User: The target is a DUF1428 domain-containing protein from Alphaproteobacteria, possibly just one domain of it.

Target sequence: MTYVDVFVAAVPHKNKAEYIRHAEAFAKMFKRQGAIAYSEAWGDDVPDGTVTSMPMAVQKTEDEDVVVGWTIWPDKTTRDAGWAAAESDPTMAEFGSTMPFDGKRMIYGGFNQIVSG

Starting minibinder, 93 residues: SPVFDPEKRKKGLKKVKKLLKKIKKIFASGKLDPEAKKRLQEYFAQIREAAKYFTAEEIKKVIAYLRKIGPDYPFFVYVQTFSLRVRVAELEA

Modelled complex:
């Protein structure tokens, strides 16, 4: 069963170029570890909301944009092995601890794909 | 399945306490230069190896403590504790 990891982050506008360099490194790492796809998208039309929203969930400031990313895995077994390999991957040491955004506000989780079209 | 070795478990618990102090120091410094990051990965690897001899409760306490001392690095800690969390699930199944 296809498995999906998703994250949402608030990233300072000024750090976009550095952020993309980090994202490219993570894309290479996860593809090496068996991901079918790795994607990130920079927010453009993200509603502010009144009860909840992506900006609220990540406590976005005026100087930041919302970024969403997802990793598609062929199954949970492959996904779990990929994350275990990430524990010792140099990419994680280099980029996972020095992200050009506040990682404390990042939200994320793993999901079983239930619909595909 | 768990590896039963009471002597290695006892030594492992002592070693992990020392490793946690070293990790706490690095996180508290806020200076994650390349050498410190490599050292963190090495300390986590040693924790994972020692934890092969721990109970699920002991592993849970280690994970909880790592989250407490690394509040500024939640994603790094999440990744570095992945295998420990899988091990807890295996032991409790």
């Amino acid at each position: 069963m296809t498995y999906v990891d998703v994250f949402v982050a608030a990233v300072p506008h000024k750090n976009k170029a550095e952020y993309i360099r980090h994202a490219e490194a993570f894309a290479k790492m996860f593809k090496r570890q068996g991901a079918i796809a790795y994607s990130e998208a920079w927010g453009d039309d993200v509603p502010d909301g009144t009860v909840t929203s992506m900006p609220m969930a990540v406590q976005k400031t005026e100087d930041e944009d919302v970024v969403v990313g997802w990793t598609i895995w062929p199954d949970k077994t492959t996904r779990d092995a990929g994350w275990a390999a990430a524990e010792s991957d140099p990419t994680m040491a280099e980029f996972g601890s020095t992200m050009p955004f506040d990682g404390k506000r990042m939200i994320y989780g793993g999901f079983n794909q239930i619909v595909s079209g | 399945s768990p590896v039963f070795d009471p002597e290695k478990r006892k030594k492992g618990l002592k070693k992990v306490k020392k490793l946690l102090k070293k990790i706490k120091k690095i996180f508290a410094s806020g200076k994650l230069d390349p050498e410190a990051k490599k050292r963190l990965q090495e300390y986590f690897a040693q924790i994972r190896e020692a934890a092969k001899y721990f109970t699920a409760e002991e592993i849970k306490k280690v994970i909880a403590y790592l989250r407490k001392i690394g509040p500024d690095y939640p994603f790094f800690v999440y990744v570095q504790t992945f295998s420990l969390r899988v091990r807890v699930a295996e032991l409790e199944a």

Where does the binder sit?

Model: The site is largely helical, running from target Arg79 to Lys104, with loop residue Met106 and strand residue Tyr108 alongside. The binder faces it with helices 2 and 4 and nearby loops. All the structures and binding changes discussed here are computed predictions, not experimental observations. Each design is compared with the template, meaning the best design so far.

User: What does P34L do to the starting binder?

Model: Pro34, in binder helix 2, has no consistent contact with the target. With leucine there, predicted binding is improved. Leu34 rests against target Ala93 and Glu94, although binder Lys37 loses its hydrogen bond to the Glu94 backbone. The added nonpolar contact probably outweighs that loss. This design becomes the template.

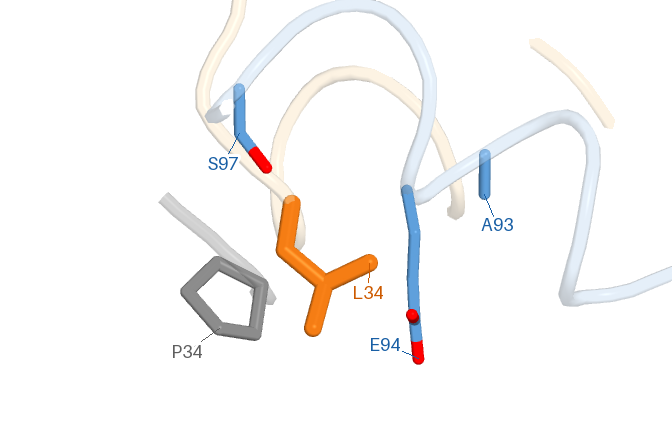
P34L beside target Ala93, Glu94 and Ser97, with the old side chain gray, the new one orange and target residues blue. Throughout, dashed lines are the polar contacts of just the one model drawn; the text counts only contacts that most of the models share.

User: What about F82H, in helix 4?

Model: Phe82 lies against target Arg79, Asp80, Trp83, Ala84 and Glu87, and its backbone hydrogen-bonds to Glu87. The histidine design is a better predicted binder. His82 keeps much of that contact and adds a hydrogen bond to the Asp80 backbone. A polar ring seems to suit a patch edged with charged residues, and the mutation is carried forward.

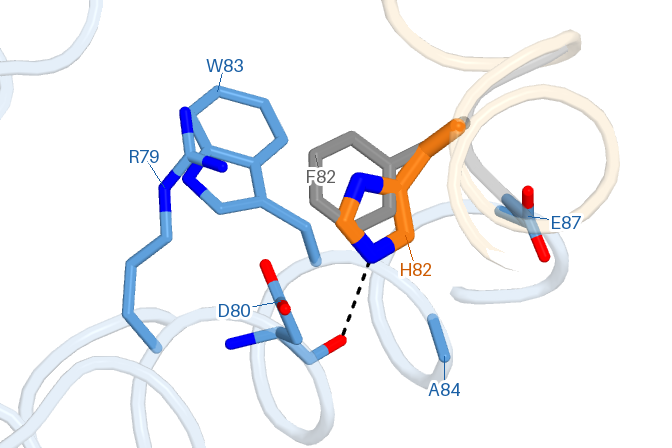
F82H with target Asp80, Trp83, Ala84 and Glu87.

User: How does Y78W fare in the same helix?

Model: Tyr78 hydrogen-bonds to target Arg79 and touches Tyr108. Predicted binding is essentially unchanged by the swap. Tryptophan contacts target Trp83 as well as Tyr108 but gives up the hydrogen bond, so gain and loss may cancel. The template keeps Tyr78.

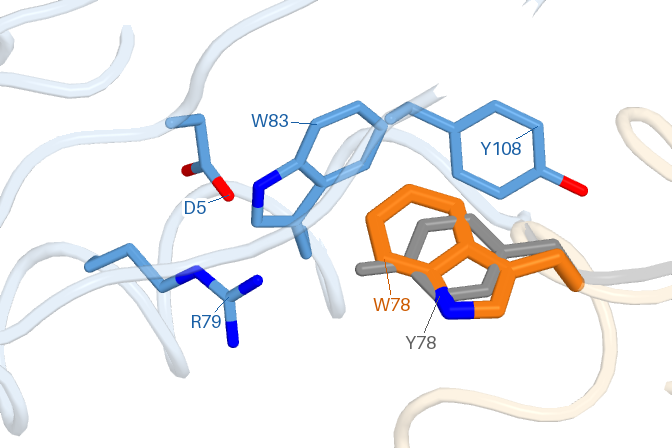
Y78W among target Arg79, Trp83 and Tyr108.

User: And K37R, in helix 2?

Model: Lys37 stretches along target Ala93, Gly96 and Ser97, hydrogen-bonding to the Gly96 backbone. By the model, the arginine design is more likely to bind. Arg37 has the same partners, so its own contacts do not explain the gain, though a new hydrogen bond between the binder's Pro74 backbone and target Tyr108 may contribute. Arg37 enters the template.

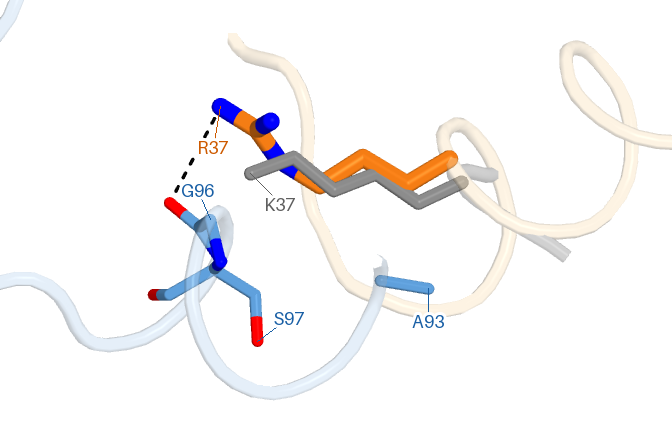
K37R alongside target Ala93, Gly96 and Ser97.

User: What happens with Q80K?

Model: Gln80, in helix 4, leans on target Glu87 and hydrogen-bonds to its backbone. Lysine makes this a poorer predicted binder. It keeps both interactions but forms no salt bridge. Meanwhile, binder Leu34 loses target Ala93 and Glu94, and binder Arg37 loses its bond to target Gly96, suggesting that helix 2 sits less well. Gln80 stays.

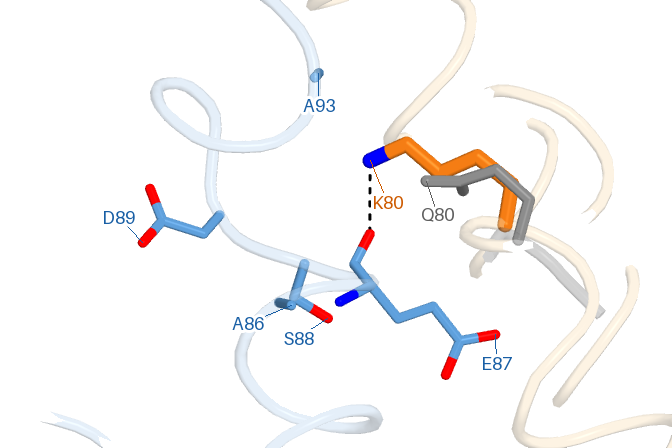
Q80K near target Ala86, Glu87 and Ser88.

User: What is the prediction for S83Y?

Model: Ser83, also in helix 4, hydrogen-bonds to target Glu87 through both its backbone and its hydroxyl. Predicted binding is greatly reduced with tyrosine. Only the backbone bond survives, presumably because the ring carries the hydroxyl too far out to meet the carboxylate. The template retains serine.

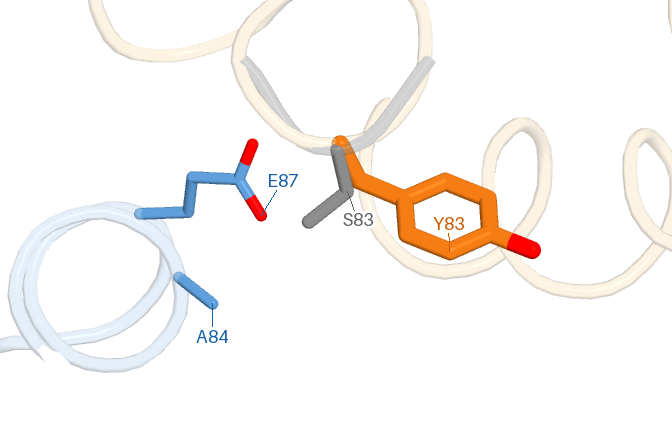
S83Y with target Ala84 and Glu87.

User: How about D33Y, in the loop before helix 2?

Model: Asp33 only grazes target Ser97. The model finds the tyrosine design less likely to bind. Tyr33 is just as peripheral, leaving no direct explanation, although the bond between binder Pro74 and target Tyr108 disappears. The mutation is dropped.

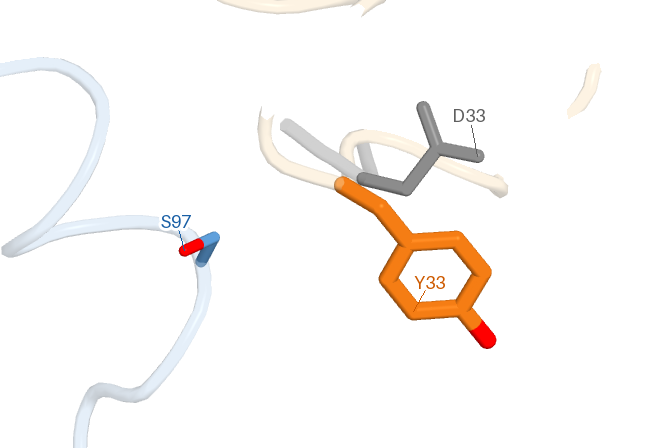
D33Y beside target Ser97.

User: What does R37M do?

Model: Arg37 covers target Ala93, Gly96 and Ser97 and donates a hydrogen bond to the Gly96 backbone. Methionine gives a better predicted binder. It covers the same residues without the bond. In helix 4, Phe75 gains target Met92 and Phe95, and Val79 gains target Ala86, while Pro74 and Tyr78 lose their hydrogen bonds. The inference is that a long side chain lying over these small target residues matters more than a positive charge. Met37 is carried forward.

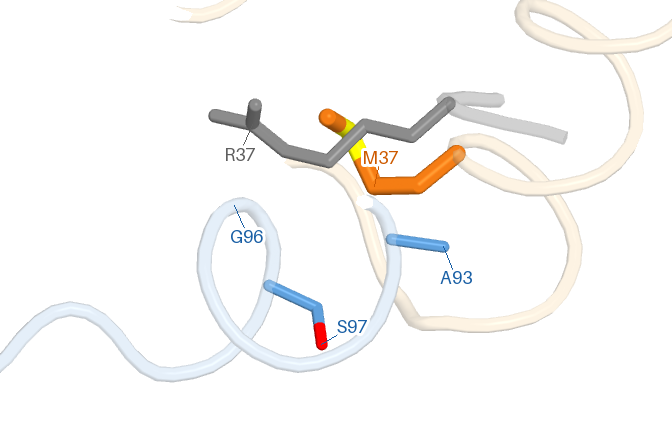
R37M with target Ala93, Gly96 and Ser97.

User: And L34I?

Model: Leu34 sits against target Ala93 and Glu94. The isoleucine design is about as likely to bind, by the model. It reaches the same residues, so either branched nonpolar shape appears to serve. Leu34 remains in the template.

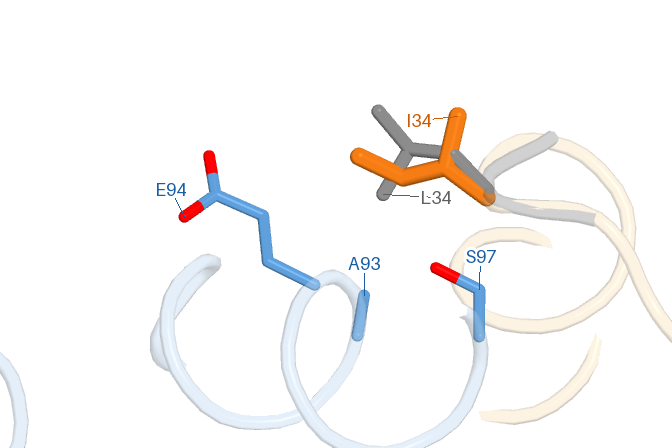
L34I next to target Ala93 and Glu94.

User: K38E reverses a charge in helix 2. How does it compare?

Model: Lys38 has only a glancing contact with target Ala93. The reversal leaves predicted binding about the same. Glu38 hardly reaches Ala93 either, which suggests that the charge here matters little to the interface. Lysine is kept.

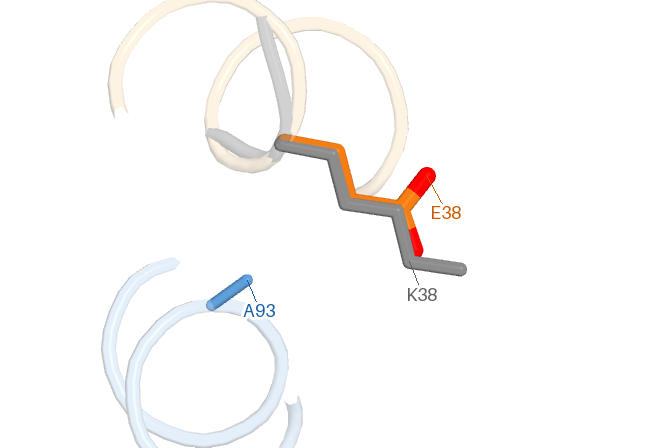
K38E near target Ala93.

User: What about Q80L?

Model: Gln80 still touches target Glu87 and hydrogen-bonds to its backbone. Predicted binding is improved by leucine. Leu80 keeps the contact without the bond, and binder Phe76 settles onto target Met92, Phe95 and Gly96, although binder Phe75 and Val79 lose some packing. Since lysine keeps the bond and fares worse, a nonpolar side chain and the way its neighbors pack seem to count for more. Leu80 joins the template.

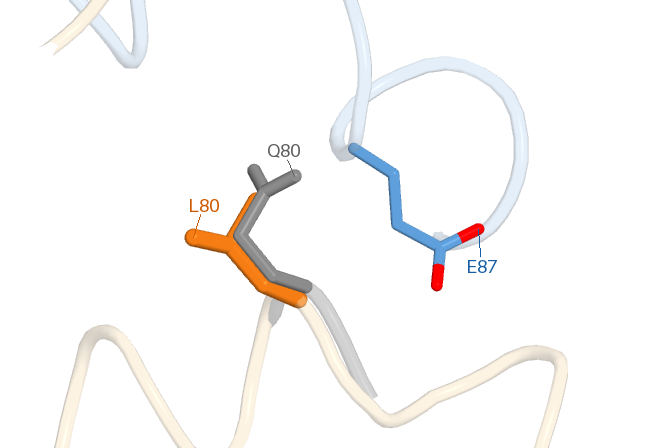
Q80L beside target Glu87.

User: How does D72G turn out?

Model: Asp72, in the loop before helix 4, touches target Lys104. With glycine, predicted binding is effectively unchanged, though little of that contact remains. The salt bridge this pair forms in the starting design is already absent from the template, so there may be little to lose. Asp72 stays.

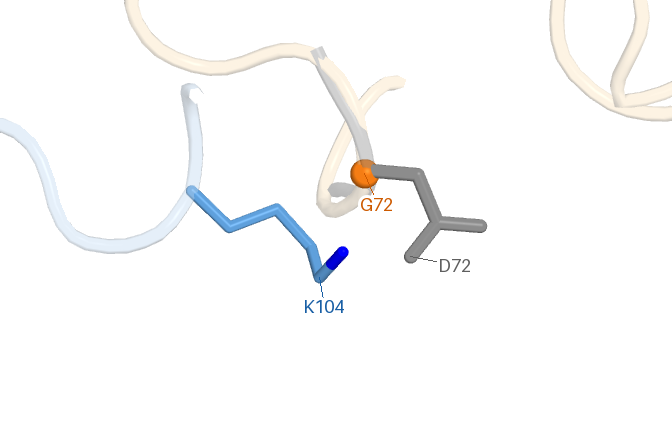
D72G with target Lys104.

User: And F75D, in helix 4?

Model: Phe75 nestles against target Phe95, Met106 and Tyr108. The aspartate design is a far poorer predicted binder. Asp75 touches only target Met99, and neighboring binder Phe76 loses target Phe95, Gly96 and Met99. A small charged group probably cannot replace the ring's packing, and shedding its water in such a hydrophobic patch would be costly. Phe75 is retained.

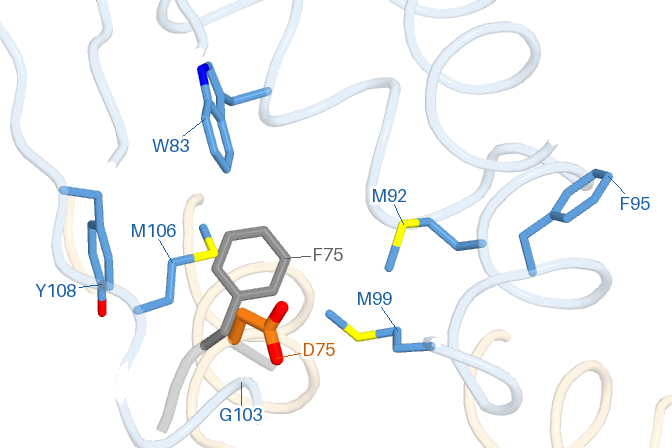
F75D amid target Phe95, Met99, Met106 and Tyr108.

User: What comes of H82R?

Model: His82 contacts target Asp80, Trp83, Ala84 and Glu87, with hydrogen bonds to the Asp80 backbone and, through its own backbone, to Glu87. Arginine reduces predicted binding. It forms a salt bridge with Asp80 but loses both of those bonds and brings its positive charge close to target Arg79. Those costs apparently exceed the gain, and His82 stays.

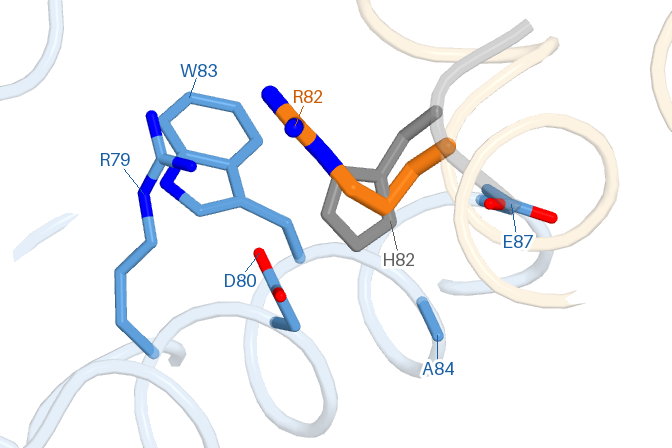
H82R with target Arg79, Asp80, Trp83 and Glu87.

User: What does F76V do?

Model: Phe76, in helix 4, lies across target Met92, Phe95, Gly96 and Met99. The valine design is a comparable predicted binder. Val76 merely brushes Gly96, while binder Phe75 picks up target Trp83. That may compensate in part, but the contacts do not fully explain the tolerance. The template keeps Phe76.

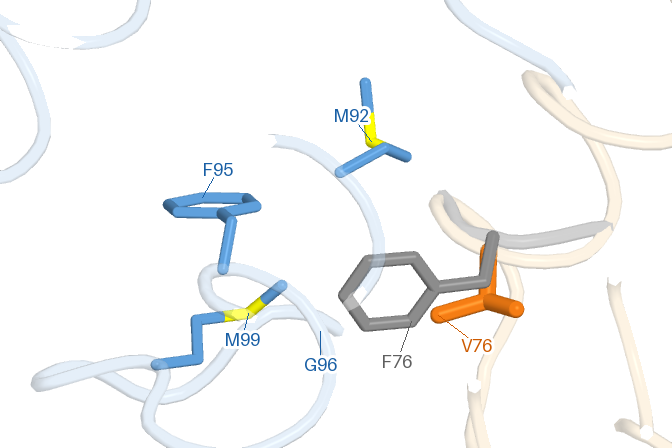
F76V among target Met92, Phe95, Gly96 and Met99.

User: How does D33Y behave on the current template?

Model: Asp33 again makes minimal contact with target Ser97. This time the design is much less likely to bind, by the model. Tyr33 also just skims Ser97, so the contacts offer no reason. Aspartate often stabilizes the start of a helix, and such a role within the binder is one possibility. Asp33 is kept.

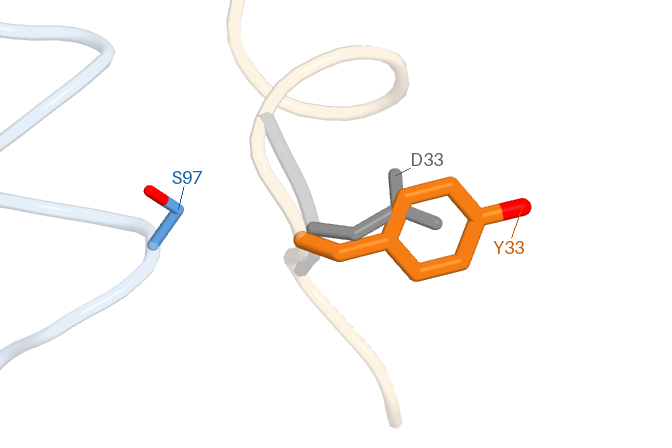
D33Y and nearby target Ser97.

User: What about M37V?

Model: Met37 now rests on target Ala93 and Gly96. Predicted binding is reduced with valine. Val37 touches Ala93 and Ser97 but misses Gly96, and binder Phe76 loses target Met92, Phe95 and Gly96. Nonpolar character alone seems insufficient, as valine lacks methionine's reach and is less suited to a helix. Methionine remains.

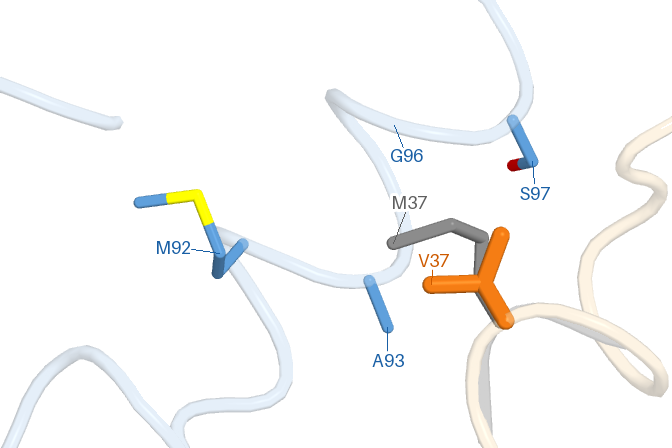
M37V alongside target Ala93, Gly96 and Ser97.

User: And Q41H, in helix 2?

Model: Gln41 hydrogen-bonds to the backbone of target Glu87 and Asp89 and touches Ser88. Histidine yields a much poorer predicted binder. It contacts target Ser88 and Ala93 but makes neither bond. Glutamine's flexible amide probably meets the backbone at the end of this target helix in a way the ring cannot. Gln41 stays.

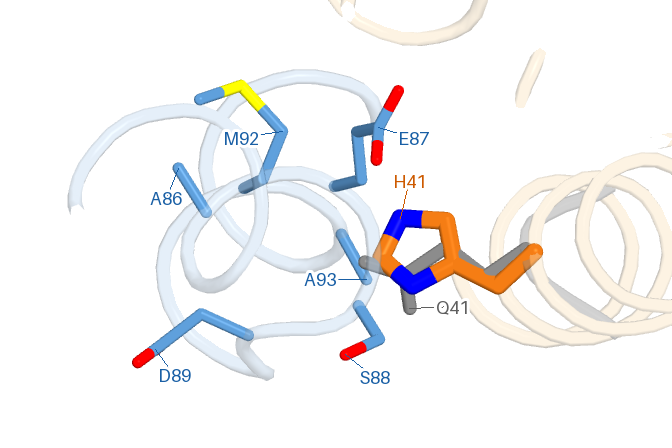
Q41H near target Glu87, Ser88, Asp89 and Ala93.

User: Which design ranks best overall?

Model: The one carrying P34L, K37M, Q80L and F82H relative to the start. It is a far better predicted binder than the starting design, and its interface is modelled with confidence.

Its sequence: SPVFDPEKRKKGLKKVKKLLKKIKKIFASGKLDLEAMKRLQEYFAQIREAAKYFTAEEIKKVIAYLRKIGPDYPFFVYVLTHSLRVRVAELEA

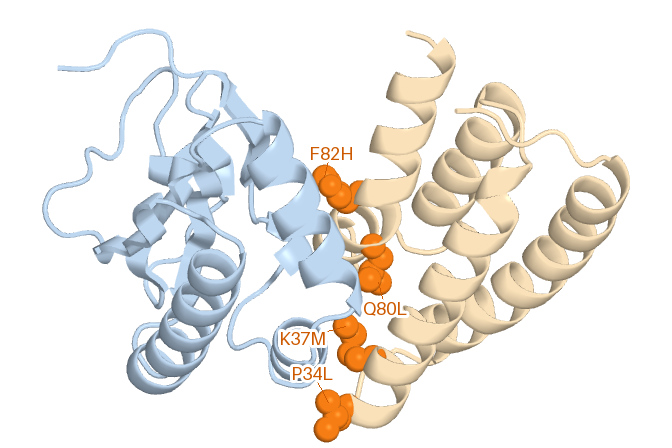
The whole final complex, with the target pale blue, the binder pale orange and side chains that differ from the start as orange spheres.

User: What does this target want from a binder?

Model: The predictions favor well-placed polar groups around target Glu87, next to a nonpolar face. On the polar side, binder Gln41 supplies an amide for the target backbone, Ser83 a short hydroxyl for Glu87, and His82 a polar ring for the backbone of target Asp80. Binder Arg48 also forms a salt bridge with Glu87, though no design tests it.

On the nonpolar side, they favor binder Phe75 against target Phe95, Met106 and Tyr108, a long methionine at 37, leucine or isoleucine at 34, and leucine at 80. Binder positions 38, 72, 76 and 78 each tolerate the one replacement tried.

They disfavor aspartate at 75, tyrosine at 83 and histidine at 41 most strongly, along with tyrosine at 33 despite its scant contact. Lysine at 80, a short valine at 37 and an arginine at 82, close to target Arg79, are also predicted to weaken binding.